# Designing a nanobody against DNA endonuclease V

The site on DNA endonuclease V from Kyanoviridae mixes aliphatic and aromatic side chains with acids and amides. A binder has to cover that nonpolar surface without burying polar groups unpartnered.

Target: MPLTLPILDTPINNNIIVQDDFMPDDYCDYLIHQMTDISSYFPWHWGEVLPQEHKDMPGVDITCPHVRNWQFSHVFWLYGNENSPYCHLIQPLINQINPDVLYRIKANIAPWEETQVTHGFHTDESYAGLTSVYYTNTNNGATVFRTVNEEGEYEYTEVESKRNRLVTFDNRIMHSGKTQNDAQFRVVLAINYFKHSVFFR

Starting nanobody: QVQLVEYGGGSVQAGGYLRLSCVASGSLYSFYSMGWYRQAPGKERELVASINFADRTNYADSVKGRFTISRDNAKNTVYLQMNSLKPEDTAVYYCAARGFSPSGETYWGQGTQVTVSS

Predicted starting complex, target first:
Amino acid sequence: MPLTLPILDTPINNNIIVQDDFMPDDYCDYLIHQMTDISSYFPWHWGEVLPQEHKDMPGVDITCPHVRNWQFSHVFWLYGNENSPYCHLIQPLINQINPDVLYRIKANIAPWEETQVTHGFHTDESYAGLTSVYYTNTNNGATVFRTVNEEGEYEYTEVESKRNRLVTFDNRIMHSGKTQNDAQFRVVLAINYFKHSVFFR
Amino acid sequence: QVQLVEYGGGSVQAGGYLRLSCVASGSLYSFYSMGWYRQAPGKERELVASINFADRTNYADSVKGRFTISRDNAKNTVYLQMNSLKPEDTAVYYCAARGFSPSGETYWGQGTQVTVSS
């Protein structure tokens, strides 16, 4: 199914789209296997979920409570270029999303937490565009969105991790990750892109 | 420092069975994947079986239907049940794991000898 998001006249922070069974039935299993099987030697790099050097960037809220701020990641695609010899793994996902401009694709693997915590809220990009998160495994972790209601109060919406689910939202919406305690790891891909056909067709 | 220790190797006649165990130590964190490799004299080390954090398993074609990998997270132990053993299964068997490390390194055990006589 092609990903097409209409321009809405509502506040931009309300435009969150969830699509279950986004890819062919066995693609998700193939992808997580290739990224985590011992024989693939898939490279994961340690990093902070919200690095301290980014604390002053637009769209970062460092006032949120944080118990743990690290994970492992792999950047497939960065600024119009392949950043990894493993890009063949995500080409079917790129084709299904069908972006006009692709900025970044990054996989994250986050470890188990006994007590679920929500990391600091942020945006991935400071300019107009779309962010999608593709979930490779089902667990009680989530993407948490923070919006502001008409009374000026924060409202929170959670999209739980579910195998083969894609969530797509305006990249200006504040969001965060919530950790899981029912699986050893949570594995997701974050995709930052632009798709012109959403707006003026 | 994470250590992997293999148990259960030995000698057996063809058609027999063995069960290998691999106990992880030195770390509180779980691995996202573990497996068994083997190396026969004059040959390259090869994957025999793997299991990931979600219990998805993979087997070399030469052992499918005869070997079973499993794990017990409470004991940080991975097992390899080897049935219907053949002389061709003779090798040093190594436990391996991948998890949280600075460079994504594979951790290896010392290995345990398995010898299958005809």

All structures and binding outcomes here were computed, not measured. Numbering is sequential along each chain, with no antibody scheme. Each design was compared with the working design, the best so far, which initially was the starting nanobody.

## Design 1

S33I+S50W was predicted to diminish binding sharply. The binder's Ser33 (CDR1) had hydrogen-bonded to the backbone of target Ile38, and its Ser50 (CDR2) to target Asp37. The bulkier replacements lacked hydroxyls and may have crowded this loop.

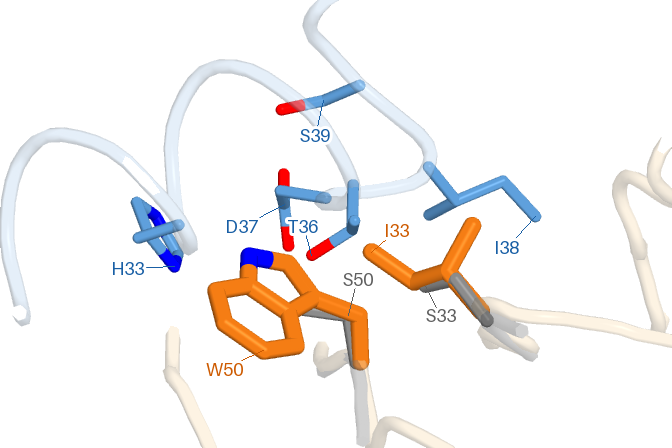
S33I+S50W overlaid on the earlier pose near target Asp37 and Ile38, with old side chains gray, new ones orange and target residues blue. Each close-up shows one of several predicted models, with close polar atoms joined by dashes; the text goes by what most predictions agree on, which may be fewer bonds.

## Design 2

Y32W+F100T ranked far worse. The binder's Tyr32 had rested against target Thr36, Trp44, Ile109 and Phe185, and its Phe100 (CDR3) against target Phe72, Pro111 and Phe185. Enlarging one ring while removing the other probably spoiled this hydrophobic fit.

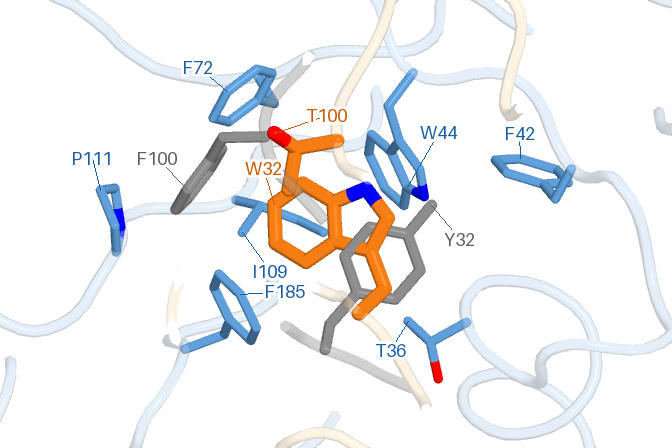
Y32W+F100T with target Trp44, Phe72, Pro111 and Phe185.

## Design 3

Y32F+F53S+G104F was expected to be a much weaker binder. Position 32 lost only a hydroxyl, and the binder's Gly104 had no stable contact. The likeliest cost was losing Phe53, the CDR2 ring covering target Thr36, Asn137, Gln184, Phe185 and Val187.

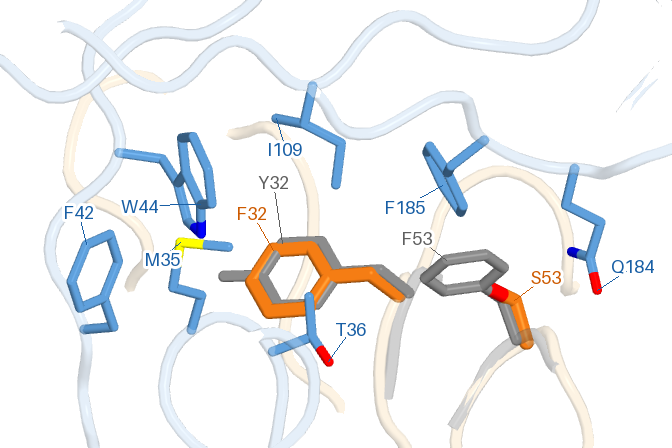
Y32F+F53S overlaid on the earlier pose near target Thr36, Gln184 and Phe185.

## Design 4

N52Y+R98V was predicted to bind far more weakly. The binder's Asn52 had only grazed target Thr36, while its Arg98 (CDR3) lay against target Ile38 and Tyr41. Valine may have been too short, or tyrosine too large.

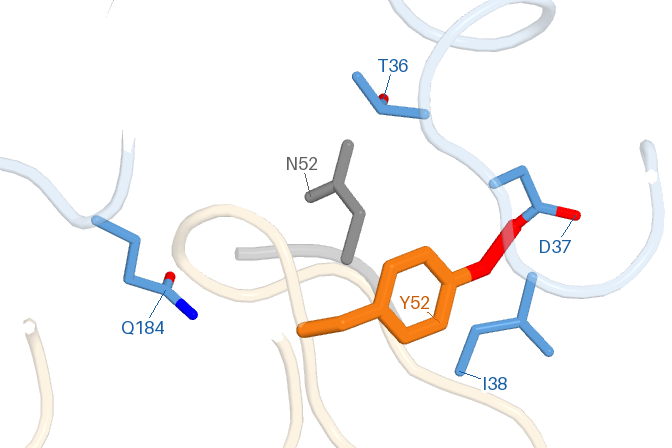
N52Y with target Thr36, Asp37 and Ile38.

## Design 5

N58R+R98L ranked much worse, and no reliable complex emerged. The binder's Asn58 (CDR2) had contacted target His33. Leucine at 98 kept hydrocarbon character but gave up arginine's reach and hydrogen-bond donors, which may have mattered beside the target loop.

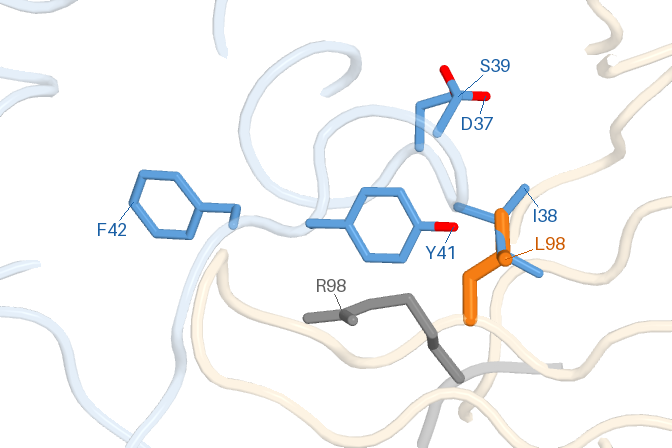
R98L overlaid on the earlier pose near target Ile38 and Tyr41.

## Design 6

For S33H+F100G, predicted binding fell steeply. Histidine put a ring where the binder's serine had fitted against target Asp37 and Ile38, and glycine removed the side chain covering target Phe72 and Pro111. Either could have been responsible.

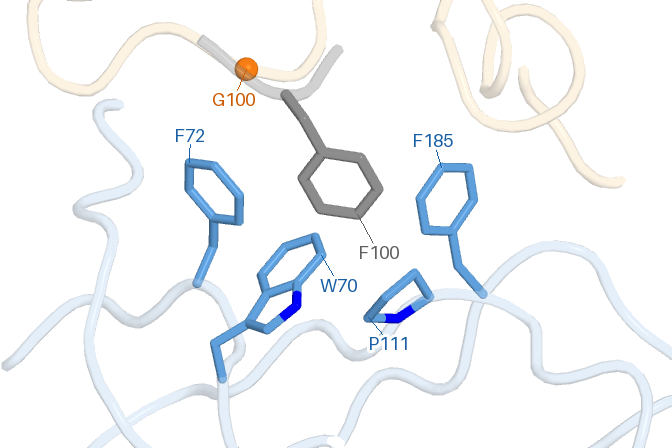
F100G overlaid on the earlier pose near target Phe72, Pro111 and Phe185.

## Design 7

A96I+S101L ranked far worse. The binder's Ala96 had merely brushed target Ile38, and its Ser101 had no persistent partner, so the contacts did not explain the result. The added bulk might have distorted CDR3.

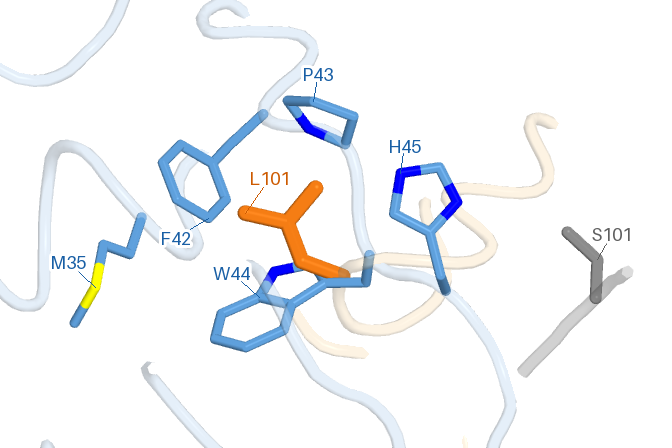
S101L overlaid on the earlier pose near target Pro43, Trp44 and His45.

## Design 8

Y32D+S33R was predicted to weaken binding greatly. Aspartate brought charge to the hydrophobic patch around target Phe185, where burial would be costly. Arginine might have paired with target Asp37 but was perhaps too long for serine's place.

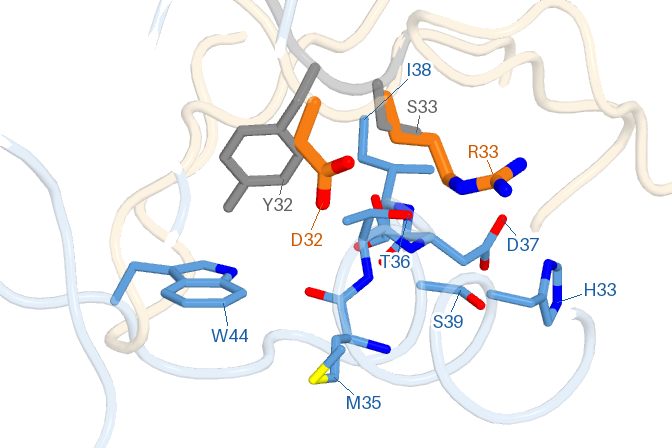
Y32D+S33R overlaid on the earlier pose near target Thr36, Asp37, Ile38 and Trp44.

## Design 9

M34F+R56Y+T106L ranked about the same and was not kept. The binder's Arg56 (CDR2) had formed a salt bridge with target Asp29, whereas tyrosine simply lay against Asp29 and His33, suggesting that the charge pair was dispensable. The new Leu106 settled against target Ile38, while position 34 still only skimmed it.

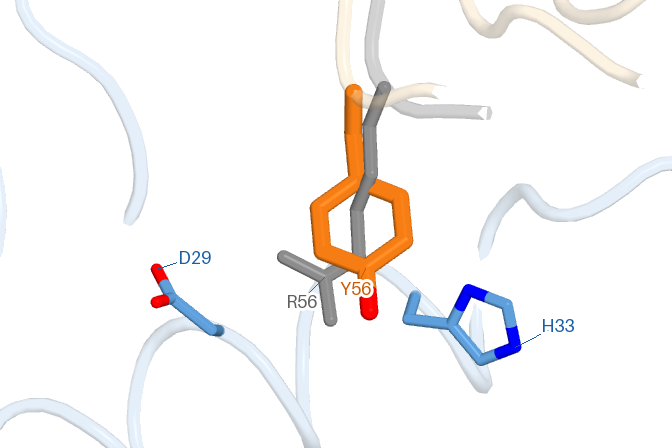
R56Y with target Asp29 and His33.

## Design 10

With Y32A+S50R+R98E, a much weaker binder was expected. The mutations removed a ring from target Phe185, replaced the hydroxyl bonded to target Asp37, and reversed the charge beside target Ile38. The variant could not be placed reliably, and the three effects were inseparable.

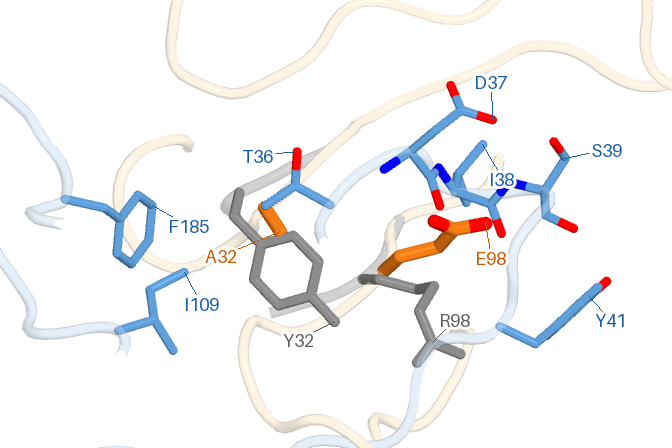
Y32A+R98E overlaid on the earlier pose near target Ile38, Tyr41 and Phe185.

## Design 11

F31Y+R98L ranked far worse. The binder's Phe31 had been only marginally in contact with target Gln184 and Phe185, and gained just a hydroxyl. That cast more suspicion on losing Arg98 from the target's Ile38 loop.

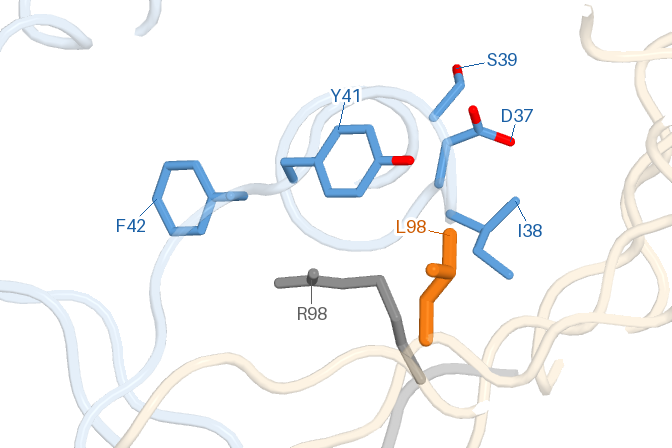
R98L overlaid on the earlier pose near target Ile38, Tyr41 and Phe42.

## Design 12

S30D+R56I was predicted to boost binding and became the working design. The binder's Ile56 gave up the salt bridge to target Asp29 but stayed against His33. Asp30 (CDR1), like the serine before it, remained at the fringe near target Phe185. Compact nonpolar packing may have suited the helix, though the contacts offered no clear explanation.

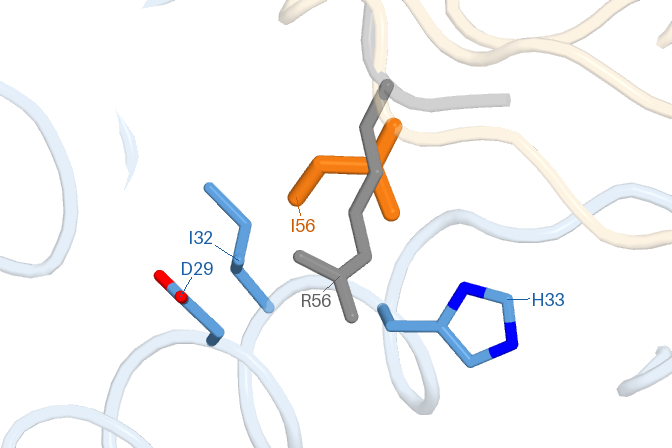
R56I with target Asp29, Ile32 and His33.

## Design 13

Y29T+F31Y+F53L ranked far below the working design. The binder's Tyr29 and Phe31 had both made backbone hydrogen bonds to target Gln184, which new side chains could have disturbed indirectly. Leucine at 53 stayed hydrophobic but perhaps could not span target Ile32, Phe185 and Val187 as phenylalanine had.

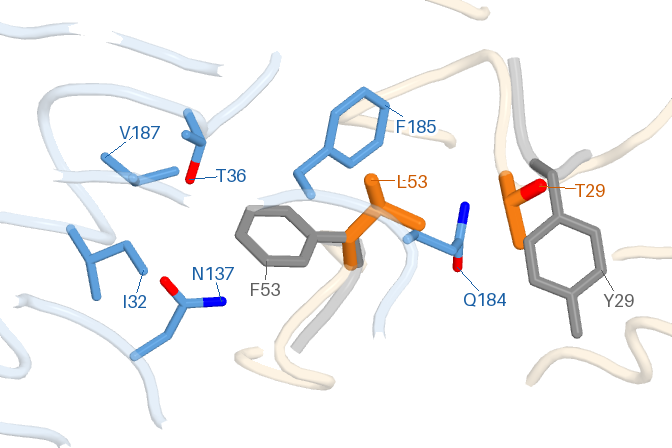
F53L+Y29T overlaid on the earlier pose near target Ile32, Gln184, Phe185 and Val187.

## Design 14

S50T+R98V was predicted to diminish binding severely. Threonine retained a hydroxyl that could serve target Asp37, making the loss of the binder's Arg98 the likelier cause, although the extra methyl could also have interfered.

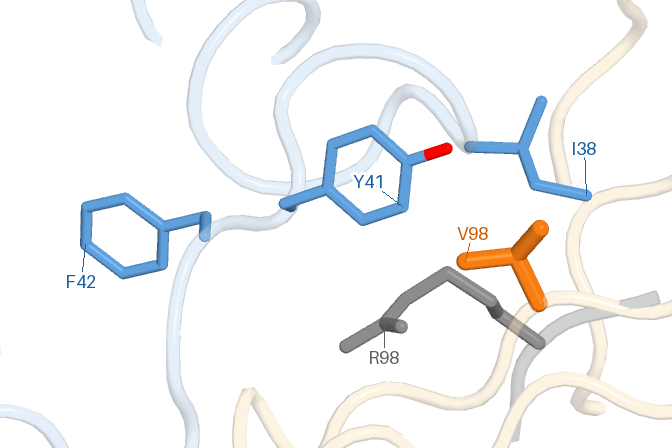
R98V overlaid on the earlier pose near target Ile38, Tyr41 and Phe42.

## Design 15

L28V+T106L was predicted to bind more tightly and was carried forward. The binder's Val28 (CDR1) preserved a backbone hydrogen bond to target Gln184. Leu106 (CDR3) packed against target Ile38, which threonine had scarcely reached, and the binder's Leu47 and Ser50 joined it. Better burial of Ile38 plausibly helped, though T106L had brought no net gain in design 9.

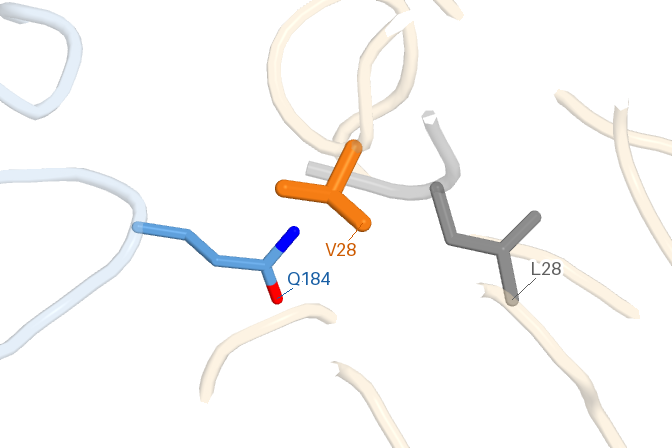
L28V with target Gln184.

## Design 16

Y32P+N52T+S101G ranked far better and became the working design. The binder's Pro32 kept tyrosine's contacts with target Thr36 and Phe185 but not Trp44. Gly101, whose predecessor had no regular partner, now formed a backbone-to-backbone hydrogen bond with that Trp44. At 52, a hydrogen bond to target Thr36 gave way to packing against Ile32 and Asp37.

Elsewhere, the binder's Ser33 gained a hydrogen bond to target Asp37, Val28 lost its bond to Gln184, and Tyr29 shifted onto Phe72. Proline may have stiffened CDR1 while glycine let CDR3 approach, but no mutation was tested alone.

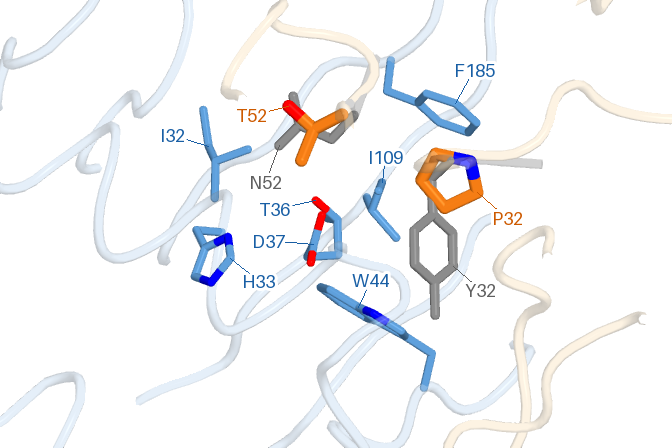
Y32P+N52T with target Ile32, Thr36, Asp37, Trp44 and Phe185.

## Design 17

S50F+G101S was expected to be a far weaker binder. Phenylalanine removed the binder's hydroxyl bonded to target Asp37 and added bulk beside Ile38. Restoring Ser101 may have disfavored the backbone bond to target Trp44, although earlier designs had docked with that serine.

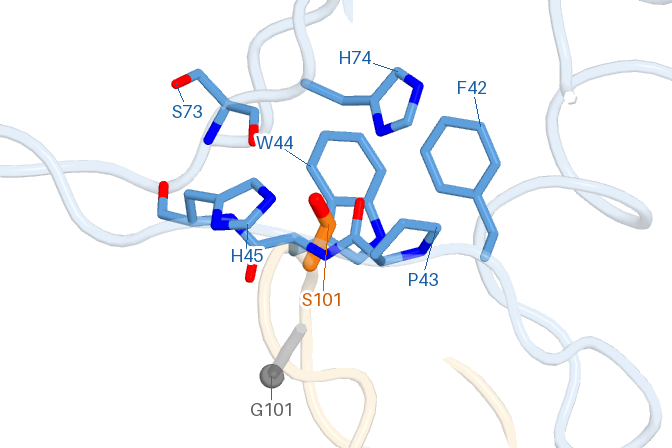
G101S overlaid on the earlier pose near target Pro43, Trp44 and His45.

## What the predictions favor

Design 16 was best overall. It carried L28V+S30D+Y32P+N52T+R56I+S101G+T106L and ranked far above the start, with a confidently modelled interface.

Final nanobody: QVQLVEYGGGSVQAGGYLRLSCVASGSVYDFPSMGWYRQAPGKERELVASITFADITNYADSVKGRFTISRDNAKNTVYLQMNSLKPEDTAVYYCAARGFGPSGELYWGQGTQVTVSS

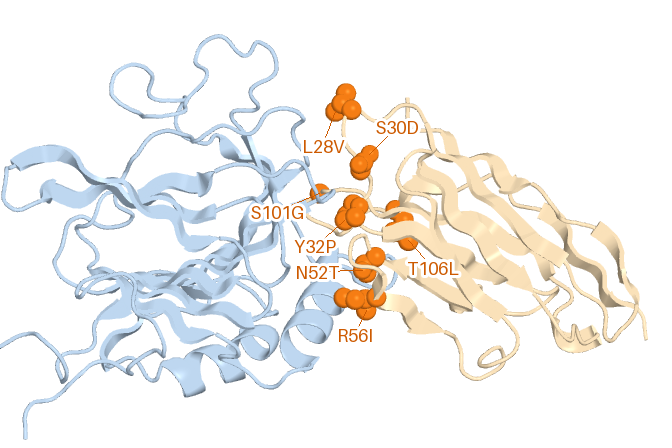
The final complex, with the target pale blue, the binder pale orange and mutated side chains as orange spheres.

The predictions favored aromatic cover on the target's hydrophobic patch, with the binder's Phe53 over Ile32, Phe185 and Val187, Phe100 over Trp44, Phe72 and Ile109, and Tyr29 over Trp70 and Pro111. Position 32 needed no aromatic ring when proline came with Thr52 and Gly101, the latter bonding to the target's Trp44 backbone.

Around target Asp37 and Ile38, they favored small hydroxyls at binder positions 33 and 50 and nonpolar cover from Tyr37, Leu47 and Leu106. The binder's Arg98 ended up hydrogen-bonded to the backbone of target Met35, Ser40 and Phe42, which valine, leucine and glutamate side chains could not reproduce. At the edges, its Asp30 bonded to target Gln184, and uncharged Ile56 sufficed beside target Asp29.

The changes to avoid, always tested alongside others, were enlarging the binder's Ser33 or Ser50, shrinking Phe53 or Phe100, and replacing Arg98.